Researcher: The target is an AsnC family transcriptional regulator.

Target sequence: MNVDALDAKIVRFFTDSPRASVLEASRVLKIARATVQSRLDRMTAGGVIGSWVPQPDPSRFGYPVVAFCSLTINQDLGHDAVVEALARIPELTEIHTVSGSSDLMARIVARSNPDLQRVLDAMIATKTVLRSSSVIVLNTHFQGRTLPLLEAAAAM

Starting binder sequence: GKKVTYKLYYYPDEGLYALNIAVKEEDSNDIDIFIHIVVPEEVGKKAFEEFAEEVVKRVRELV

Predicted starting complex, target first:
């Protein structure tokens, strides 16, 4: 789906004021209320706006440790079965099939370094993961930063 | 196949009804067609709703 400058202005407004009404956006942006709603509907239907949800931060409710974990899986089971088993572990916040020498990459949150070990052990206990290799995140500079990209795409 | 979804809106302060229609492939995240229709509230709620049903029906027939 192509986005334009008006789409980007609307997303910027709601990024800054996520609980604002379409009427408030219409007033601030000086765009007809029906037009703002139409652009939101189009972006939602096209998947440009993926979700409109609160974003809990695990570091603020007791999970300050973040690790990325490369996984070697049991190839006899296949990727779907492994992902399904791993999905039962709530501390796995992301899982990706990756290229290269590993099969999956997981993003894990934990309460502490010993707690991270517990989560790694839980993954092995599923009988779907043969090996894991972890890198602990020392500092997150930014994550999930999509608005500047949307604005750049809209300017093209 | 194509999936057709739509939403109806009433804006009393602006005196408008609006109809938004999205058409996409069922297994796609991309939109083939998006239609936005705005009419004055003076046409009446019932007339607008009947118009919207007919437009959506025709869109479904054409895609």
């Amino acid at each position: 789906m192509n986005v334009d400058a008006l789409d980007a202005k609307i997303v910027r407004f709601f990024t800054d004021s996520p609980r604002a009404s379409v009427l408030e956006a219409s007033r601030v942006l000086k765009i007809a209320r029906a037009t703002v709603q139409s652009r939101l509907d189009r972006m939602t239907a096209g998947g440009v706006i993926g979700s409109w949800v609160p974003q809990p931060d695990p570091s603020r409710f007791g999970y300050p440790v973040v690790a990325f974990c490369s996984l070697t899986i049991n190839q006899d089971l296949g990727h779907d079965a492994v992902v399904e088993a791993l999905a039962r572990i709530p501390e796995l916040t992301e899982i990706h099939t990756v290229s290269g020498s590993s099969d999956l990459m997981a993003r894990i949150v934990a309460r502490s370094n010993p707690d991270l070990q517990r989560v790694l052990d839980a993954m092995i206990a599923t009988k779907t993961v043969l090996r894991s290799s972890s890198v602990i995140v020392l500092n997150t500079h930014f994550q999930g930063r999509t608005l500047p990209l949307l604005e750049a795409a809209a300017a093209m | 196949g194509k999936k057709v979804t739509y939403k109806l809106y009433y804006y009393p302060d602006e005196g408008l009804y609006a109809l938004n229609i999205a058409v996409k492939e069922e297994d796609s995240n991309d939109i083939d067609i998006f239609i936005h229709i705005v009419v004055p509230e003076e046409v009446g709620k019932k007339a607008f709703e009947e118009f919207a049903e007919e437009v959506v029906k025709r869109v479904r027939e054409l895609v």

Modeller: All structures and binding outcomes here come from computed predictions of the complex, not from measurements.

Researcher: What do Y11H and N20F, in the binder's first and second strands, do?

Modeller: This design is expected to be a weaker binder than the start. Neither has a reliable placement on the target, so contacts cannot explain the difference. The starting sequence stays.

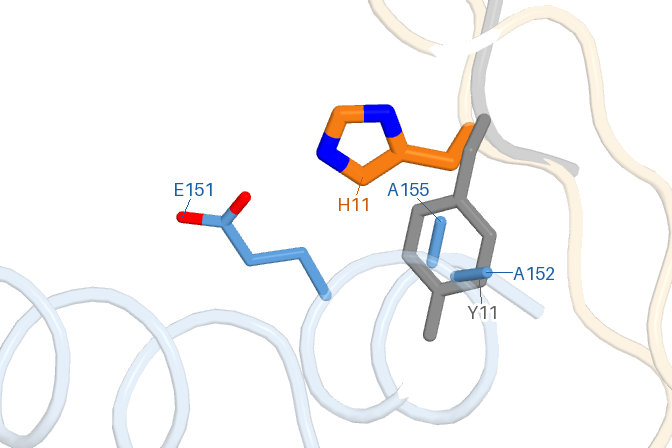
Y11H with target Glu151, Ala152 and Ala155, the old binder laid onto the new pose; the old side chain is gray, the new one orange and target residues blue. Only one of the repeated predictions is pictured each time, with dashes for its possible hydrogen bonds; some don't hold up in repeat predictions, and the text doesn't count them.

Researcher: And I31L, in a binder loop?

Modeller: A stronger binder is expected, making this the best design so far. Leu31 rests against target Ala45 and Gly46, whereas the Ile31 design cannot be placed with confidence. Leucine branches farther from the backbone, which may help it fit against these small helix residues.

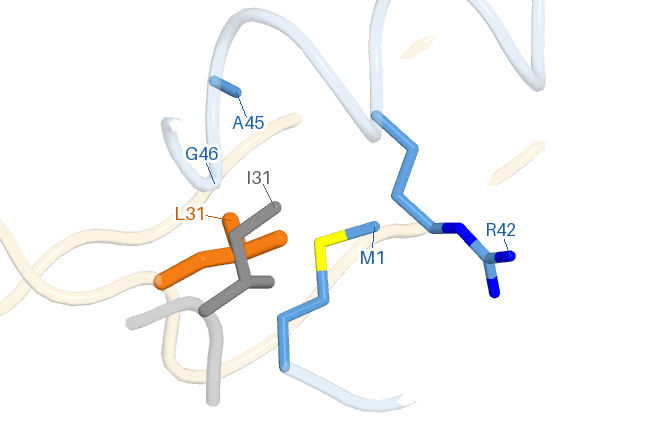
I31L with target Met1, Arg42, Ala45 and Gly46.

Researcher: Keeping Leu31, what about Y11P with N29K?

Modeller: The pair is expected to give a much weaker binder and is dropped. Binder Tyr11 lies against target Arg33 and Ala34, while loop residue Asn29 has no consistent contact. After the mutations, the pose is uncertain. Proline removes the aromatic ring and may distort the strand, though its effect is not isolated.

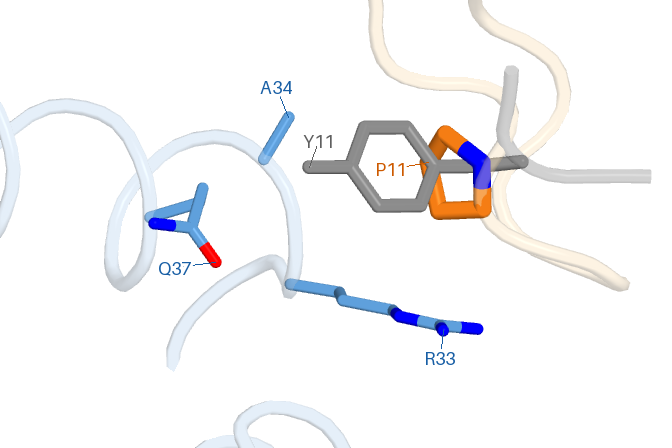
Y11P with target Arg33, Ala34 and Gln37.

Researcher: How do K24Y and F34K, in the second and third strands, fare?

Modeller: They are expected to make a far weaker binder, so neither is kept. Beforehand, binder Lys24 hydrogen-bonds to the backbone of target Ala45, and binder Phe34 sits against target Asp41 and Arg42. The variant has no dependable pose. Lysine near that arginine could be repelled, but either mutation may contribute.

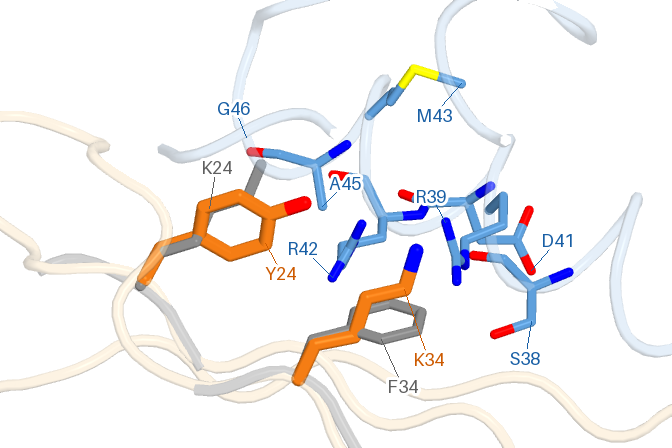
F34K and K24Y laid onto the earlier pose, with target Ser38, Asp41, Arg42 and Ala45.

Researcher: Suppose K24Y comes with N20L instead?

Modeller: That design is expected to be a weaker binder and is set aside. Binder Asn20 touches target Ser38 and hydrogen-bonds to target Asp41; leucine touches both but cannot make that bond. Likewise, binder Tyr24 still meets target Ala45 without the backbone hydrogen bond. Packing alone seems not to replace these polar interactions.

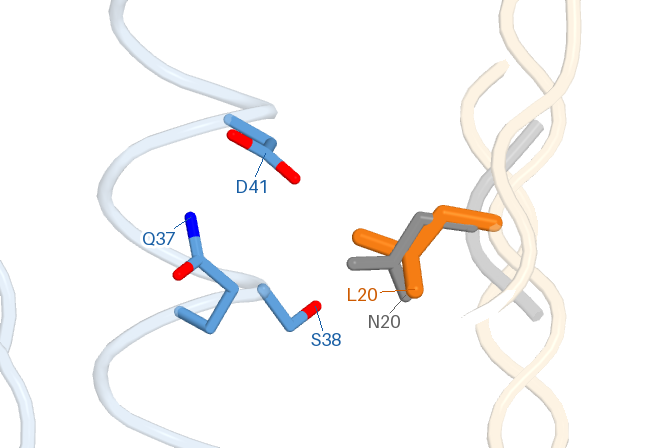
N20L with target Gln37, Ser38 and Asp41.

Researcher: What does A18L do in the second strand?

Modeller: A much weaker binder is expected, so this design is not carried forward. Binder Ala18 only grazes target Ala34, and with leucine the complex is no longer reliably placed. The larger side chain may lack room among its present neighbours.

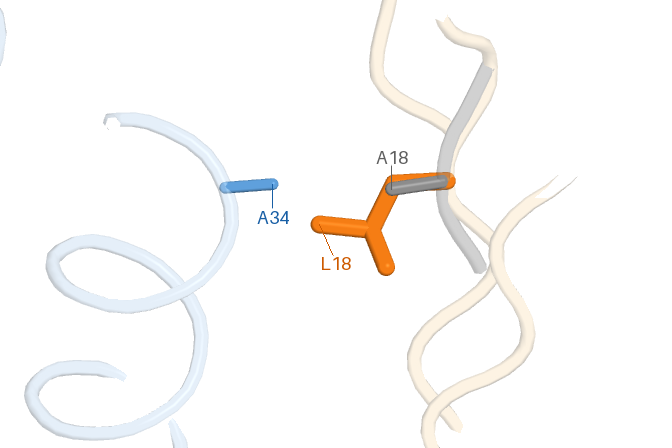
A18L laid onto the earlier pose, with target Ala34.

Researcher: And Y11R on its own?

Modeller: It is expected to be a much weaker binder, and Tyr11 stays. The tyrosine ring covers target Arg33 and Ala34, while the arginine variant finds no convincing pose. Trading that ring for a positive charge beside the target's own arginine plausibly costs packing and adds repulsion.

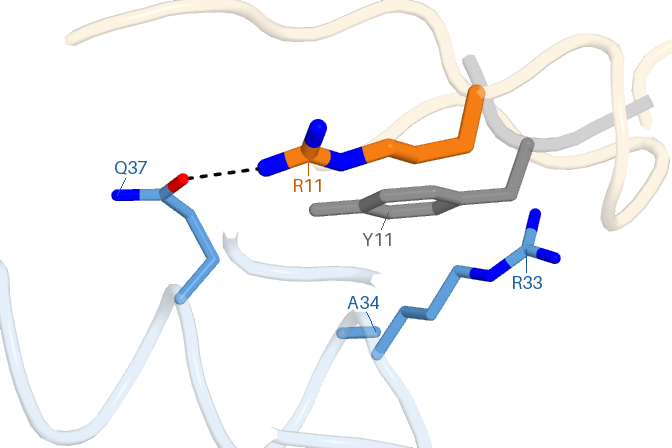
Y11R with target Arg33, Ala34 and Gln37.

Researcher: What happens with L8K and K24L?

Modeller: Together they are expected to make a stronger binder, now the best design so far. Binder position 8, in the first strand, has no persistent target contact with either residue. Leu24 gives up the hydrogen bond to target Ala45 and only brushes it. Elsewhere, binder Tyr9 gains packing against target Asp41, and binder Leu31 trades target Ala45 for Met1 and Arg42. The binder may settle differently, but neither mutation can be credited alone.

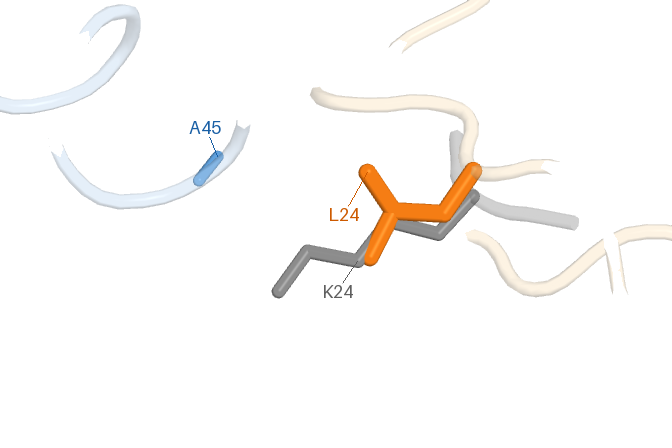
K24L with target Ala45.

Researcher: From that design, what about K7G in the first strand?

Modeller: The expectation is a far weaker binder, so Lys7 is retained. Its salt bridge to target Asp41 disappears, and glycine makes no lasting contact. Binder Asp13 gains a salt bridge to target Arg33, and binder Leu24 settles against target Ala45, apparently without compensating. Glycine may also loosen the strand.

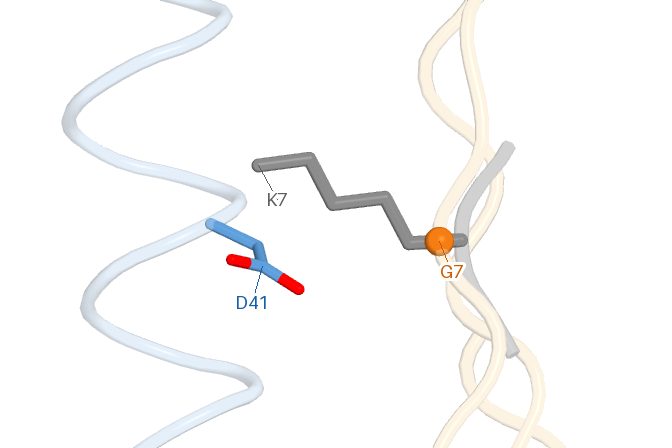
K7G with target Asp41.

Researcher: How about Y9E together with F34D?

Modeller: This is expected to be a much weaker binder, and both are discarded. Binder Tyr9 contacts target Gln37 and hydrogen-bonds to target Asp41, while binder Phe34 spans target Ser38, Asp41 and Arg42. The variant cannot be placed reliably. Replacing both rings with carboxylates near that aspartate probably sacrifices packing and brings like charges together.

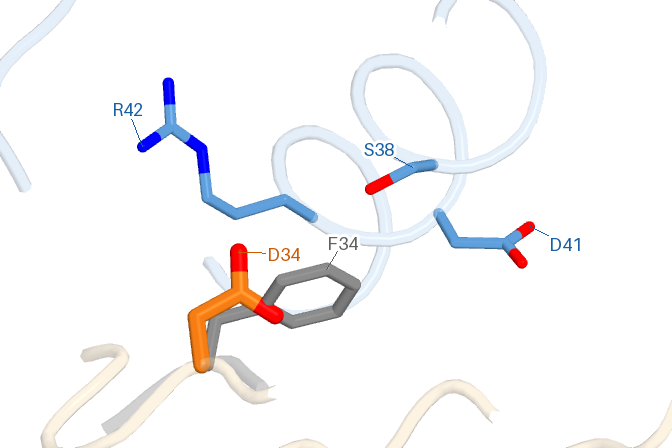
F34D laid onto the earlier pose, with target Ser38, Asp41 and Arg42.

Researcher: And Y11E with F34V?

Modeller: A far weaker binder is expected, leaving the best design so far unchanged. The original rings cover separate stretches of target helix, around Arg33 and around Asp41, and without them the pose is unresolved. Glutamate could pair with arginine and valine remains hydrophobic, but together they seem poor substitutes for broad aromatic surfaces.

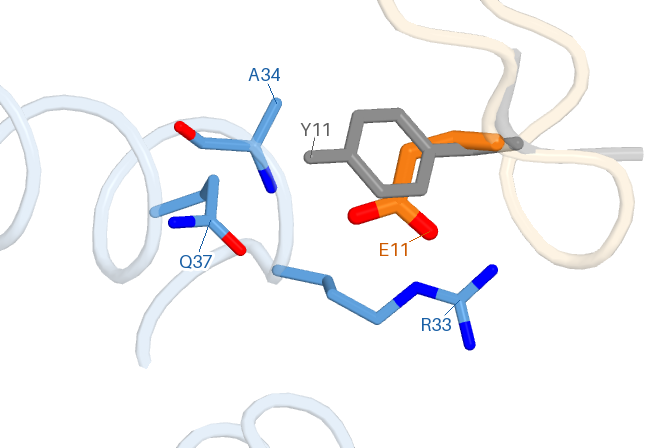
Y11E laid onto the earlier pose, with target Arg33, Ala34 and Gln37.

Researcher: What does the loop mutation E14W do?

Modeller: It is expected to produce a much weaker binder and is not kept. Binder Glu14 lies against target Arg33 and forms a salt bridge with it; the tryptophan design has no trustworthy placement. Although tryptophan can stack on arginine, the charge pairing appears more useful here.

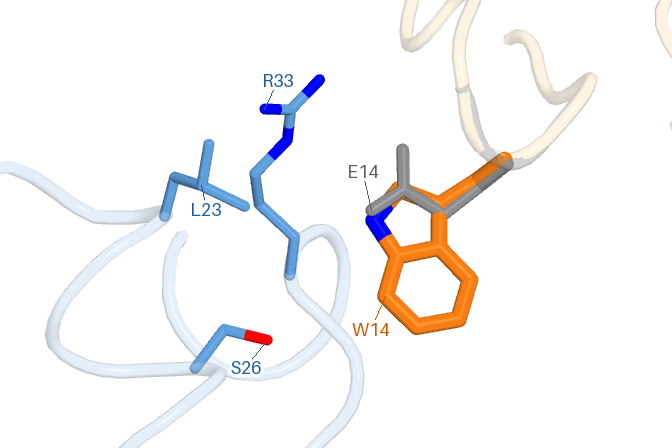
E14W laid onto the earlier pose, with target Leu23, Ser26 and Arg33.

Researcher: What about N20E?

Modeller: The design is expected to be a far weaker binder, so Asn20 remains. Its amide can donate a hydrogen bond to target Asp41. Charged glutamate cannot, and would face another negative group, which may explain why no clear pose emerges.

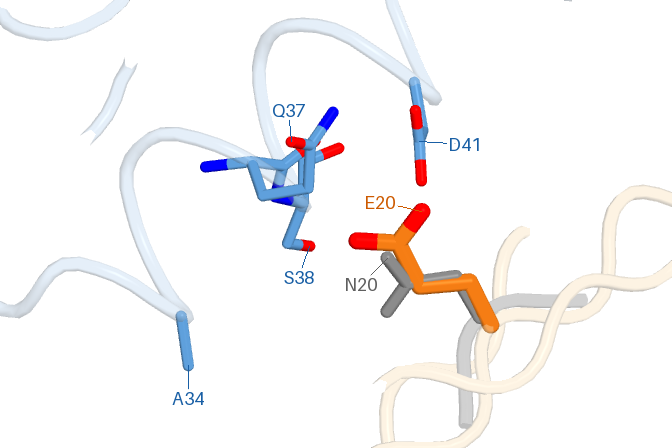
N20E laid onto the earlier pose, with target Ala34, Gln37, Ser38 and Asp41.

Researcher: How do Y9V and E14F fare together?

Modeller: They are expected to yield a much weaker binder and are dropped. Valine lacks the reach and hydroxyl that binder Tyr9 offers target Asp41, and phenylalanine cannot keep the salt bridge from binder Glu14 to target Arg33. The placement becomes uncertain, and either loss could be responsible.

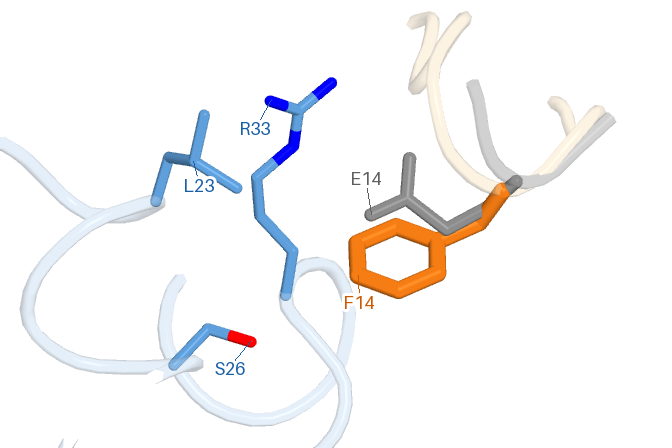
E14F laid onto the earlier pose, with target Leu23, Ser26 and Arg33.

Researcher: What if A18L is combined with H36T, in the third strand?

Modeller: This is expected to be a stronger binder and becomes the best design so far. Binder Ala18 has no steady contact at this stage, whereas Leu18 nestles against target Ala34 and Gln37. Binder His36 touches target Ala34 and Ser38, hydrogen-bonding to the serine; Thr36 keeps only the packing against Ser38. New hydrogen bonds also join binder Tyr11 to target Gln37 and binder Asn20 to target Ser38.

Since A18L alone is predicted to be harmful in the earlier design, the smaller threonine may free room for leucine. That remains an inference, because L8K and K24L are also present now and H36T is not tried alone.

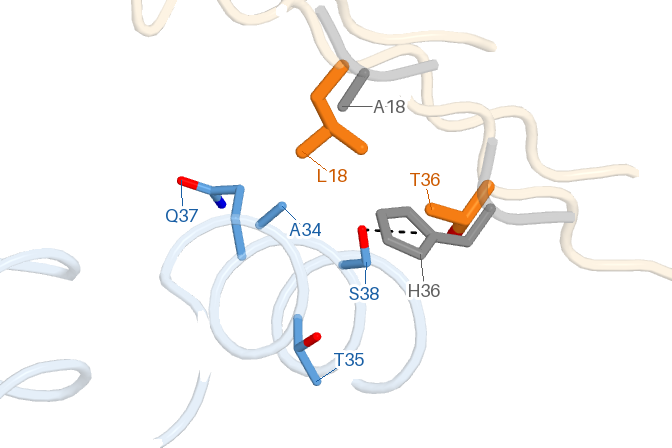
H36T and A18L with target Ala34, Thr35, Gln37 and Ser38.

Researcher: With those kept, what do Y11W and F34Q do?

Modeller: A much weaker binder is expected, and neither is adopted. Binder Trp11 touches target Arg33, Ala34 and Gln37 but lacks tyrosine's hydrogen bond to Gln37. Binder Gln34 reaches only target Arg42, losing phenylalanine's contacts with Ser38 and Asp41. Binder Leu18 and Leu31 also lose target Gln37 and Gly46 respectively, although binder Leu24 gains packing against target Ala45. The fit seems to loosen in several places, with no way to separate the two mutations.

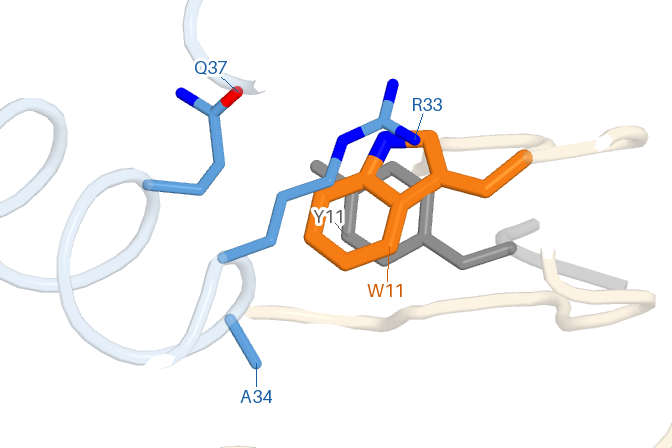
Y11W with target Arg33, Ala34 and Gln37.

Researcher: Which design is best overall?

Modeller: The one carrying L8K, A18L, K24L, I31L and H36T. It is expected to be a far stronger binder than the start, and its interface is predicted with confidence.

Final binder sequence: GKKVTYKKYYYPDEGLYLLNIAVLEEDSNDLDIFITIVVPEEVGKKAFEEFAEEVVKRVRELV

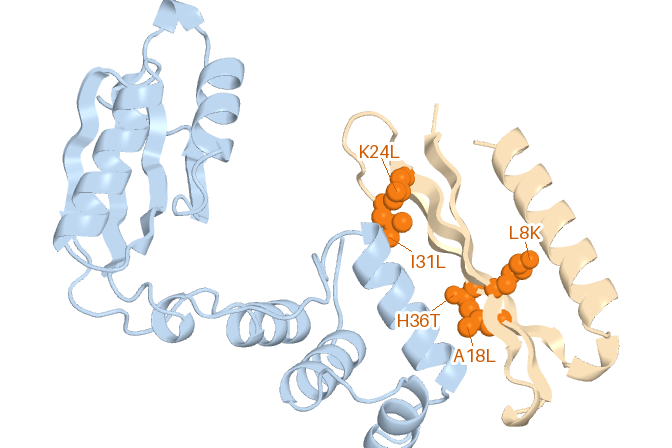
The whole final complex, with the target pale blue, the binder pale orange and side chains that differ from the start as orange spheres.

Researcher: What does this target want from a binder?

Modeller: The predictions favor strands that lay aromatic side chains across the target's helical surface: binder Tyr9 against target Gln37 and Asp41, binder Tyr11 against target Arg33 and Ala34, and binder Phe34 against target Ser38, Asp41 and Arg42. Both tyrosines also supply hydrogen bonds.

Around these, they favor matched polar groups. Acidic binder residues 13 and 14 pair with target Arg33, and a neutral amide at binder position 20 bonds to target Ser38 and Asp41. Binder Lys7 is preferred over glycine, though its salt bridge is not among the final contacts. Leucine suits binder position 31, against target Met1 and Gly46, and binder position 18 when accompanied by Thr36.

The predictions argue against stripping away the aromatic rings, placing an acid beside target Asp41, putting arginine at binder position 11, or trading the polar partners at binder positions 14 and 20 for hydrophobic bulk.